# Nanobody mutations against bacterial shikimate kinase

The target is a bacterial shikimate kinase.

Target sequence: MKREVKNMNIFLVGYRCSGKTSVGKTLARKLHRPFADADEELVRENNMSISDMVAQHGWDYFRQQERAVIRQLSSFDNYVIATGGGAILNPDNITDMKNSGFVVWLKATARTIRYRILLDKITETQRPALTDKGLLEEIEDLLAIRNPLYEKAMDMSVETDTPDADGICDIILKNFKTG

Starting nanobody, numbered sequentially along the chain: DVQLVESGGGLVQAGGSLRVSCAASGRTSRIFSMGWFRQAPGKEREFVAAISGSGGNTYYADSVKGRFTISRDSAKNTVYLQMNSLKPEDTAVYYCAARGPGVSKGRDDPEGYDYWGQGTQVTVSS

Computed backbone of the complex, before any changes:
């Protein structure tokens, strides 16, 4: 018998608004582990939003910064780490996550993701939400590209369409501790 | 635990240059980011510069941008602050600070840092 699961990080992957932050924070509290969010580290260090970062410096710059942060976070142990929705686009990130941790894919349907995105827009803009027919199609297109990459990276997945962070964490913990 | 020790402070004429350094020891694998803060008499501790760990990204307060350069020698676990074109208003105690990942405070907030050095005095005469 070997391992070692004790010191592994837990990485949360999944598309935006799949619940990575809320599940990640709850999981970290339940495990008495620290929590880090790769996108929040980028925002903090650059003192600007990701959208501003991309607008001012381009996507190549953002992906290089994301790569650097994930590499650095992967050198730690015992963290619960939420990653950005596109982190799996770079296979070096997948390699680092799998070498240093247990990877959990938080799945949500395109409809759930759209609903959550629209809720965020209402909060941020203080306007009534408007239905955006193209938004669902864009999410579906991106999920079609990204879901195979999440699946390849993961050690397990959990559906998050029903918002129950405690229940989702219990499922993760059961599989993490037995695995 | 993590210990930070500053050195290199001193007295310098306005327009001059000075380099301060911060040696990290102990559990340095806990460090995500390091930076410099300063505190002038009667003022709050203020952000000067920060550098990320393996990524090498650097960040500066507006008041020092273009004049100060932060750098890291990862082989020595040492961070440097090269201060050029020094002004009397740069006079302060300069503190080295370090943090791990997951801090909710901003880069410029001293409460976002877990580890601090004792400080080194920099005095710029006119």
């Amino acid at each position: 018998m070997k391992r070692e699961v004790k010191n592994m990080n837990i990485f949360l992957v999944g598309y935006r608004c799949s619940g990575k932050t809320s599940v990640g924070k709850t999981l970290a509290r339940k495990l008495h582990r620290p929590f880090a969010d790769a996108d929040e580290e980028l925002v903090r260090e650059n003192n600007m939003s990701i959208s501003d970062m991309v607008a001012q410096h381009g996507w190549d710059y953002f992906r290089q910064q994301e790569r650097a942060v994930i590499r650095q976070l992967s050198s730690f142990d015992n963290y619960v780490i939420a990653t950005g929705g596109g982190a799996i686009l770079n296979p070096d990130n997948i390699t680092d996550m799998k070498n240093s941790g247990f990877v959990v894919w938080l799945k949500a349907t395109a409809r759930t993701i759209r609903y959550r995105i629209l809720l965020d827009k209402i909060t941020e803009t203080q306007r009534p939400a408007l239905t955006d027919k193209g938004l669902l199609e864009e999410i579906e297109d991106l999920l079609a590209i990204r879901n195979p990459l999440y699946e390849k990276a993961m050690d397990m997945s959990v559906e998050t369409d029903t918002p129950d962070a405690d229940g989702i964490c219990d499922i993760i913990l059961k599989n993490f501790k037995t695995g | 635990d993590v210990q930070l020790v500053e050195s290199g402070g001193g007295l310098v004429q306005a327009g001059g240059s000075l380099r301060v350094s911060c040696a990290a020891s102990g559990r340095t694998s806990r460090i995500f980011s390091m930076g410099w803060f300063r505190q002038a008499p009667g003022k709050e501790r203020e952000f000067v510069a920060a550098i990320s760990g393996s990524g090498g990204n650097t960040y500066y307060a507006d008041s020092v941008k273009g004049r100060f350069t932060i750098s890291r020698d990862s082989a020595k676990n040492t961070v440097y602050l090269q201060m050029n074109s020094l002004k009397p208003e740069d006079t302060a105690v300069y503190y080295c600070a370090a943090r791990g990942p997951g801090v909710s405070k901003g880069r410029d907030d001293p409460e976002g840092y877990d580890y601090w050095g004792q400080g080194t005095q920099v005095t710029v005469s006119s």

All structures and binding effects described here, however plausible, are computed and not measured.

## Trial 1: F32M/P101Y

In the binder's CDR1, F32 packs against target E41, E45, Q72, L73 and F76, and its backbone hydrogen-bonds to Q72. In CDR3, P101 rests on target L73, F76 and Y79. Introducing F32M/P101Y brings a large decline in predicted binding, and the starting design remains the running best.

No reliable pose emerges. Replacing two rigid rings with a flexible chain and a larger aromatic group may spoil the fit to the hydrophobic patch they share.

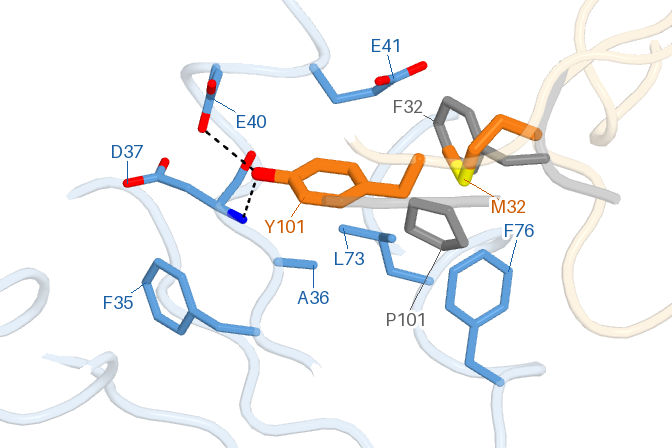
F32M/P101Y near target E41, L73 and F76, with old side chains in gray, new ones in orange and target residues in blue. Throughout, dashed lines are the polar contacts of just the one model drawn; only those that persist from model to model count as bonds in the text.

## Trial 2: G53N/S104H

Binder G53 in CDR2 only grazes target Q72, as S104 in CDR3 does target R44. With G53N/S104H in place, the running best is predicted to remain by far the better binder.

The variant cannot be placed with confidence. The slight original contacts do not explain this, although either loop may need a small residue to keep its shape.

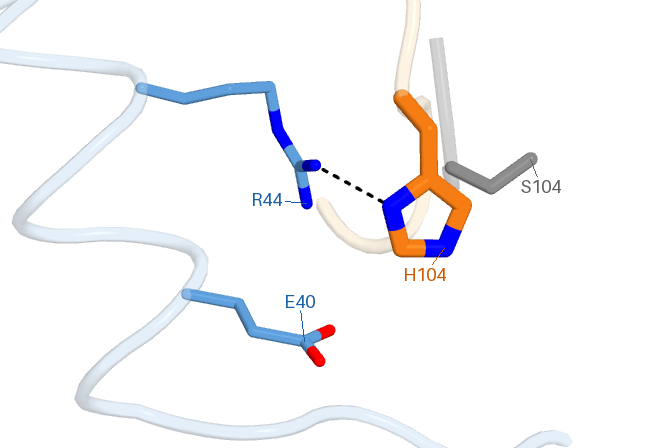
S104H with target E40 and R44.

## Trial 3: F32G/G102W

Binder F32 lies against target L73, F76 and their neighbors, while G102 in CDR3 makes a backbone hydrogen bond to target E41. When F32G/G102W is modeled, it appears to impair binding severely, and it is discarded.

The pose is again uncertain. Glycine removes the packing ring at position 32, and tryptophan adds bulk where the backbone approaches the target closely. Either could be responsible.

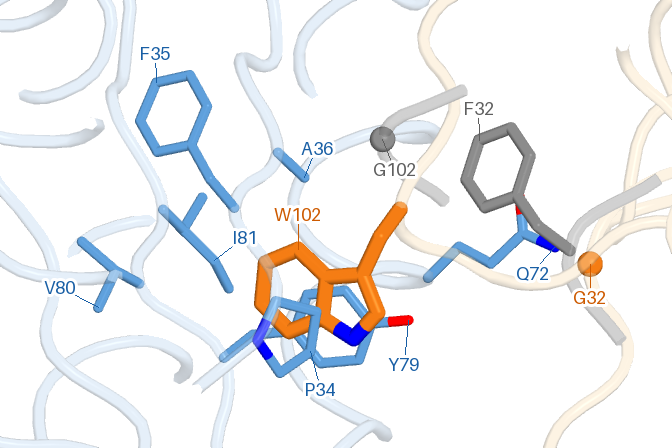
G102W/F32G laid onto the earlier design's pose, with target F35, A36, Q72 and Y79.

## Trial 4: S54A/Y59F

In the binder's CDR2, S54 lightly brushes target A68, R71 and Q72, and Y59 packs against target E45 and N46. As far as predicted binding goes, S54A/Y59F is beneficial, and the variant becomes the running best.

A54 packs against target A68, V69 and Q72 and forms a backbone hydrogen bond to Q72, while F59 retains the tyrosine's contacts. Each mutation removes a hydroxyl. The new contacts suggest that alanine suits this partly nonpolar helix face, but the two contributions cannot be separated.

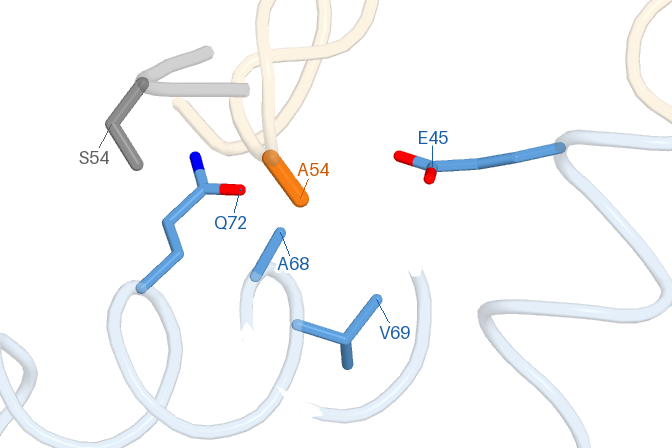
S54A, with the old binder laid onto the new pose, beside target A68, V69 and Q72.

## Trial 5: F32Y/R99Y

Binder F32 packs around target Q72, L73 and F76. In CDR3, R99 forms salt bridges with target E41 and E45 and lies against the like-charged R44. Edited by F32Y/R99Y, the binder is expected to bind much less strongly, so the running best stands.

No dependable pose is obtained. A hydroxyl may be hard to bury at position 32, and position 99 loses its charge, but this trial cannot distinguish the effects.

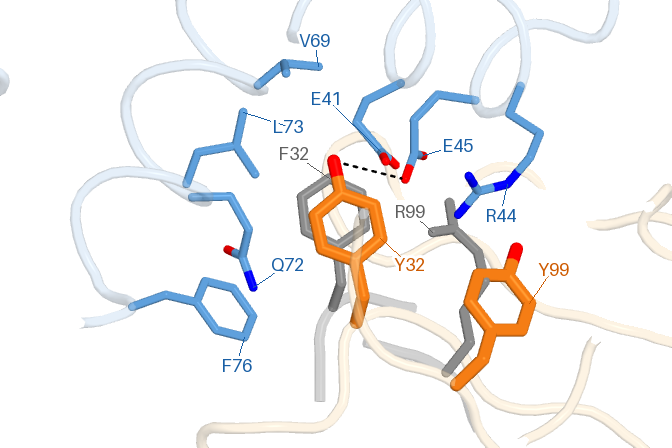
F32Y/R99Y with target E41, R44, E45, L73 and F76.

## Trial 6: Y113F

Binder Y113, late in CDR3, makes only marginal contact with target R44. Under Y113F, predicted affinity moves downward, and the tyrosine is retained.

F113 has no persistent contact with the target. So little contact is lost that the cause is unclear, though the hydroxyl may help support the loop.

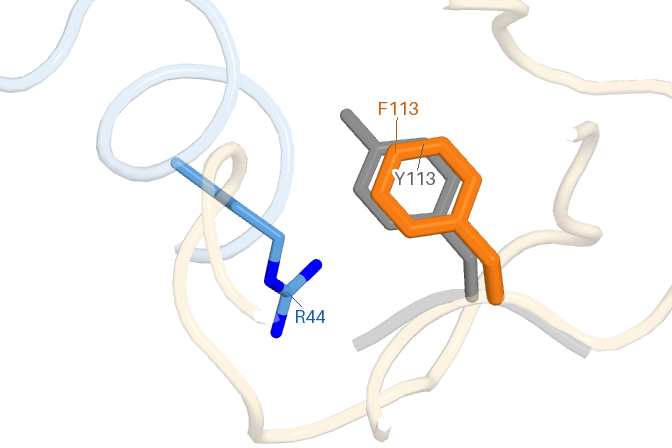
Y113F with target R44.

## Trial 7: G55W/G106F

Binder G55 in CDR2 skims target A68 and R71, and G106 in CDR3 skims target R44. Introducing G55W/G106F produces a steep drop in predicted binding, and neither mutation is kept.

W55 packs against target A68 and F106 against target N47, so the contacts alone do not account for the loss. Glycine allows backbone angles that other residues resist, and one or both loops may depend on that freedom.

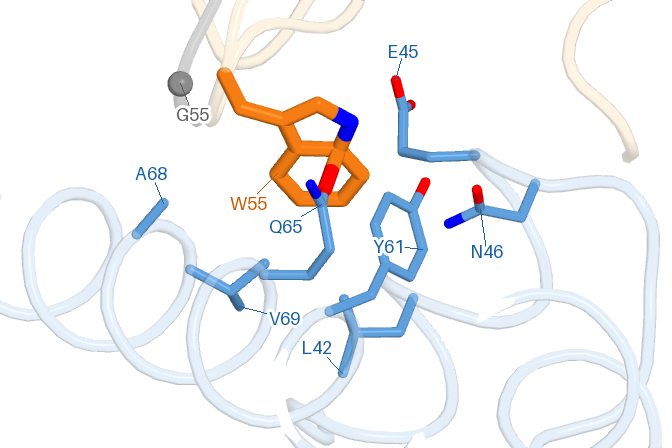
G55W with target Q65, A68 and V69.

## Trial 8: F32E/G106Q

Binder F32 contacts both the nonpolar L73 and F76 and the acidic E41 of the target, whereas G106 scarcely reaches target R44. If F32E/G106Q goes ahead, the running best is predicted to stay far superior, and so it is retained.

The model finds no convincing pose. A carboxylate at position 32 would probably be both poorly solvated and repelled by nearby target glutamates. Losing G106 may also contribute.

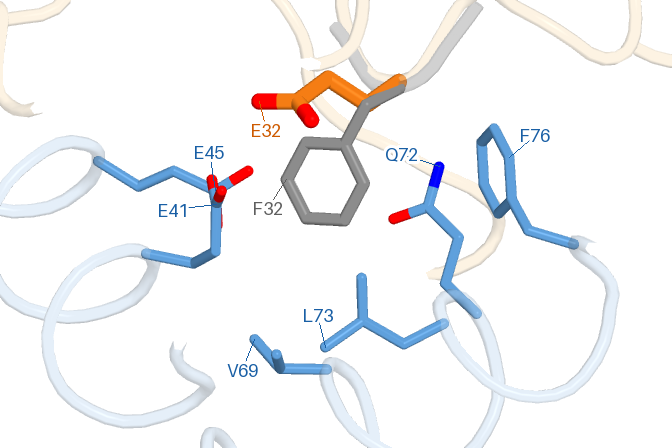
F32E laid onto the earlier design's pose, with target E41, E45, L73 and F76.

## Trial 9: S52R

Binder S52 in CDR2 is only just in contact with target E45. When S52R is modeled, it appears to enhance binding, and it joins S54A/Y59F in the running best.

R52 forms a salt bridge with target E45 and packs against E45, V69 and Q72. Binder V103 gains packing on target E41, and R107 on E45. Meanwhile, binder F32 loses its packing on E45, and A54 loses its A68 packing and Q72 hydrogen bond. Arginine probably outweighs these losses because it spans two target helices, supplying a complementary charge and a long packing surface.

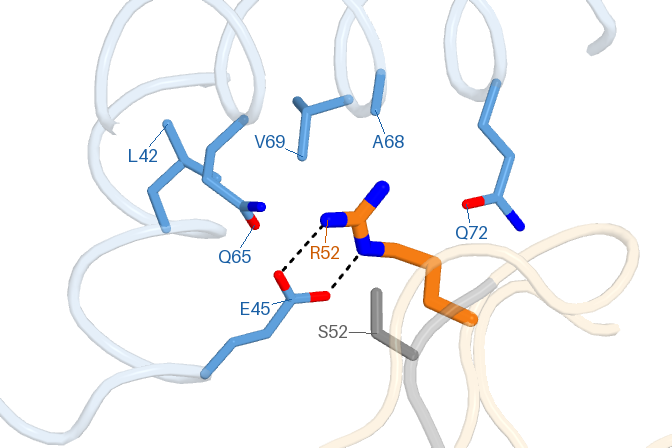
S52R with target E45, V69 and Q72.

## Trial 10: N57Q/R99Y

Binder N57 in CDR2 hydrogen-bonds to target Q65. Binder R99 now has a salt bridge with target E41 and still lies against the positive R44. For predicted binding, N57Q/R99Y is advantageous, and both mutations are carried forward.

The longer Q57 keeps the hydrogen bond and also packs against Q65. Y99 gives up the salt bridge but packs on R44 without charge repulsion. Binder R52 gains a hydrogen bond to Q65 and A54 regains its bond to Q72, while binder K105 and G112 lose backbone bonds to R44. Either mutation could drive the gain. That Y99 is tolerated here points to F32Y as the problem in trial 5, although the background differs.

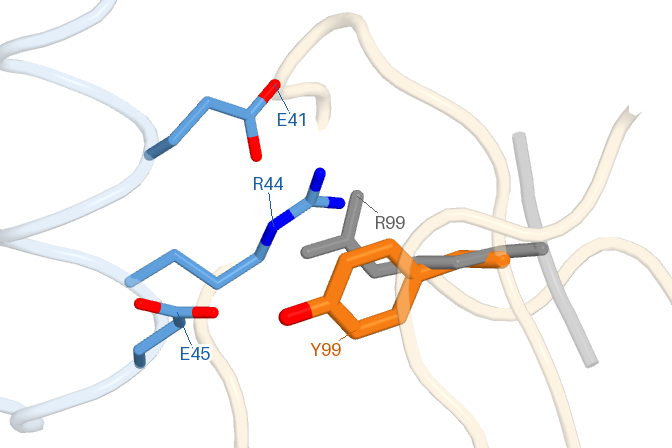
R99Y with target E41, R44 and E45.

## Trial 11: R52S/F59Y

Binder R52 pairs with target E45, hydrogen-bonds to Q65 and packs on V69 and Q72, while F59 lies against target E45 and N46. Edited by R52S/F59Y, which restores two starting residues, the binder is expected to bind far less strongly. The running best is unchanged.

Binder S52 and S33 hydrogen-bond to target E45, and Y59 to the backbone of E45 and N46. However, the salt bridge disappears, binder Q57 loses contact with Q65, and V103 leaves target E40. The new hydrogen bonds seem a poor substitute for arginine's charge and reach, consistent with trial 9, although F59Y may share the cost.

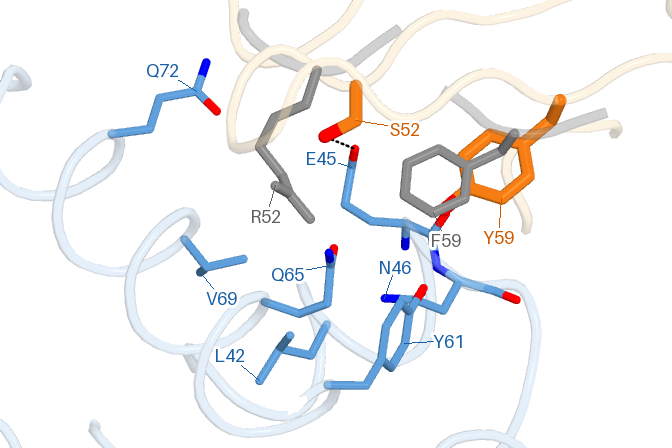
R52S/F59Y with target E45, N46, Q65 and V69.

## Trial 12: P101H/G102Y

Binder P101 sits against target L73, F76 and Y79, and the backbone of G102 bonds to target E41. Under P101H/G102Y, predicted affinity falls sharply, and the pair is dropped.

The complex has no well-defined pose. Proline and glycine together can shape a tight turn, which two bulky rings would probably distort.

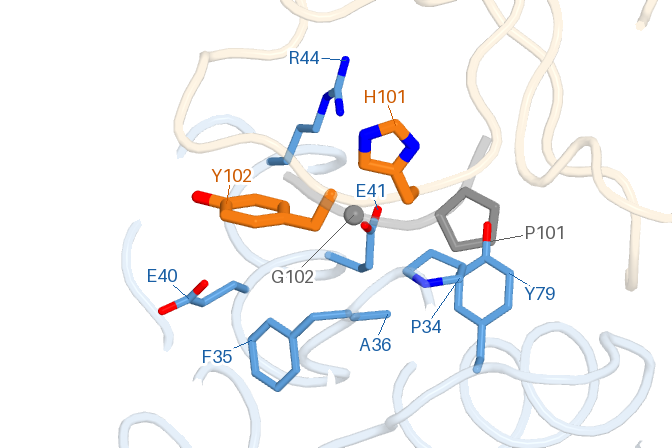
P101H/G102Y with target F35, E41 and Y79.

## Trial 13: V103L

Binder V103 in CDR3 packs against target E40, E41 and R44. Introducing V103L gives a decline in predicted binding, so valine stays.

Of these partners, L103 packs only on E40, and binder F59 loses its packing on target N46. New backbone hydrogen bonds, from binder P101 to target Y79 and from K105 and G112 to R44, do not compensate. The shorter, beta-branched valine apparently fits better among the three target side chains.

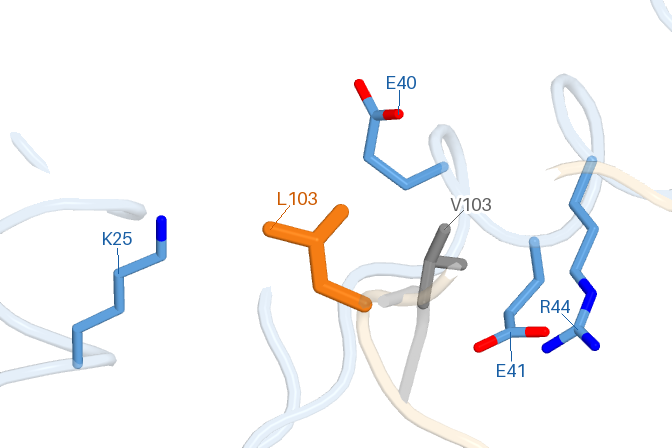
V103L with target E40, E41 and R44.

## Trial 14: F59K/G102R

Binder F59 covers target E45 and N46, and G102 holds target E41 through its backbone. With F59K/G102R, the running best is predicted to remain much the stronger binder and is not replaced.

No trustworthy pose results, even though both new charges are introduced near target glutamates. Charge complementarity may be unable to offset the lost ring at position 59 or crowding at position 102.

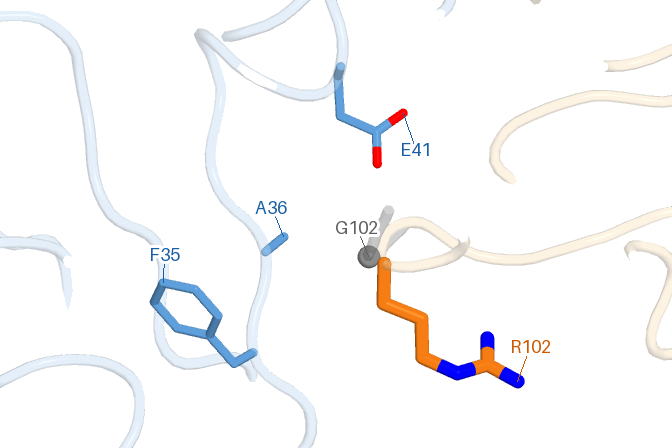
G102R with target F35, A36 and E41.

## Trial 15: Y99W

Binder Y99 packs against target R44. When Y99W is modeled, it appears to weaken binding greatly, and tyrosine is kept.

W99 still packs on R44, and binder G112 regains its backbone bond to that residue, but V103 loses its packing on target E40 and E41. The wider indole may displace this part of CDR3.

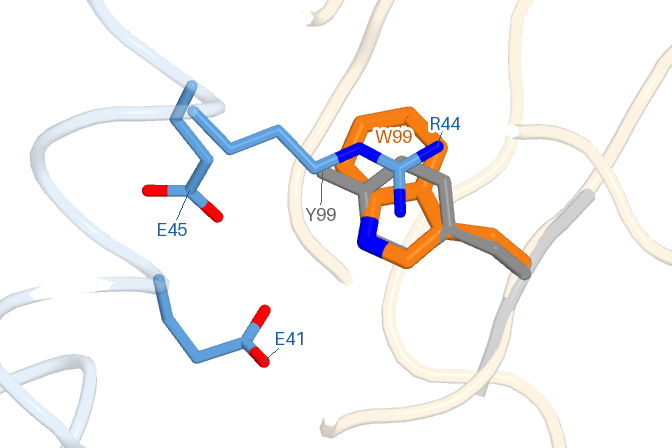
Y99W with target E41, R44 and E45.

## Trial 16: S29D/G102A

Binder S29 in CDR1 glances off target F76, and G102 makes its backbone hydrogen bond to target E41. In terms of predicted binding, S29D/G102A is strongly detrimental and is not adopted.

D29 remains in marginal contact with F76. A102 lacks the hydrogen bond and only brushes target F35, E41 and R44, while binder R107 loses its packing on target N47. Even a methyl group may be too much at position 102, although an effect of the aspartate cannot be excluded.

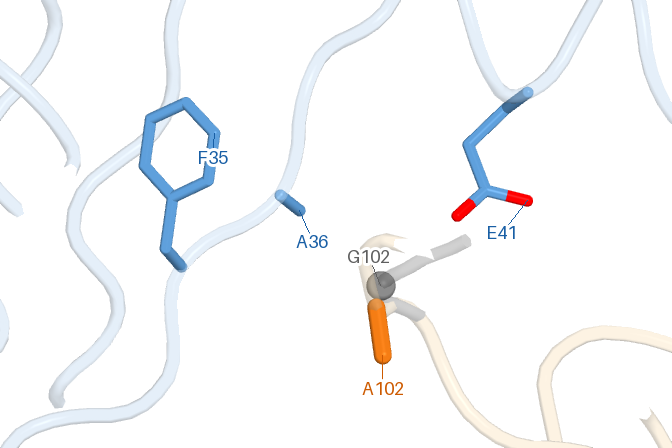
G102A with target F35, A36 and E41.

## The resulting design

The best design overall comes from trial 10 and carries S52R/S54A/N57Q/Y59F/R99Y. It is predicted to bind far better than the starting nanobody, and its interface is modeled with confidence.

Final sequence: DVQLVESGGGLVQAGGSLRVSCAASGRTSRIFSMGWFRQAPGKEREFVAAIRGAGGQTFYADSVKGRFTISRDSAKNTVYLQMNSLKPEDTAVYYCAAYGPGVSKGRDDPEGYDYWGQGTQVTVSS

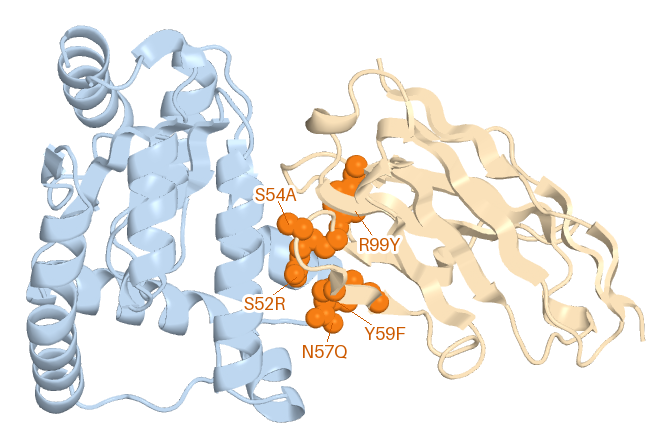
The whole final complex, with the target in pale blue, the binder in pale orange and side chains that differ from the start as orange spheres.

## What the predictions favor

At the target's hydrophobic patch around L73, F76 and Y79, the predictions favor nonpolar rings, supplied by binder F32 and P101. Along the target helix bearing E40, E41, R44 and E45, they favor glycine at binder position 102 for a close backbone approach, valine over leucine at 103, and tyrosine over tryptophan at 99. Binder R107 and D108, neither of which was varied, extend the interface to target N47.

In CDR2, the clearest preference is for arginine at position 52, pairing with target E45 and reaching across to Q65, V69 and Q72. Alanine at 54 against target Q72, glutamine at 57 against Q65 and phenylalanine at 59 against E45 and N46 accompany it, though none was tested alone.

The predictions argue against replacing binder F32, P101 or the loop glycines, especially G102, with the caveat that these changes were always paired with another. They also disfavor removing the Y113 hydroxyl. Added bulk, positive charge or hydrogen bonds do not by themselves improve predicted binding, and appear useful only where the existing loop packing survives.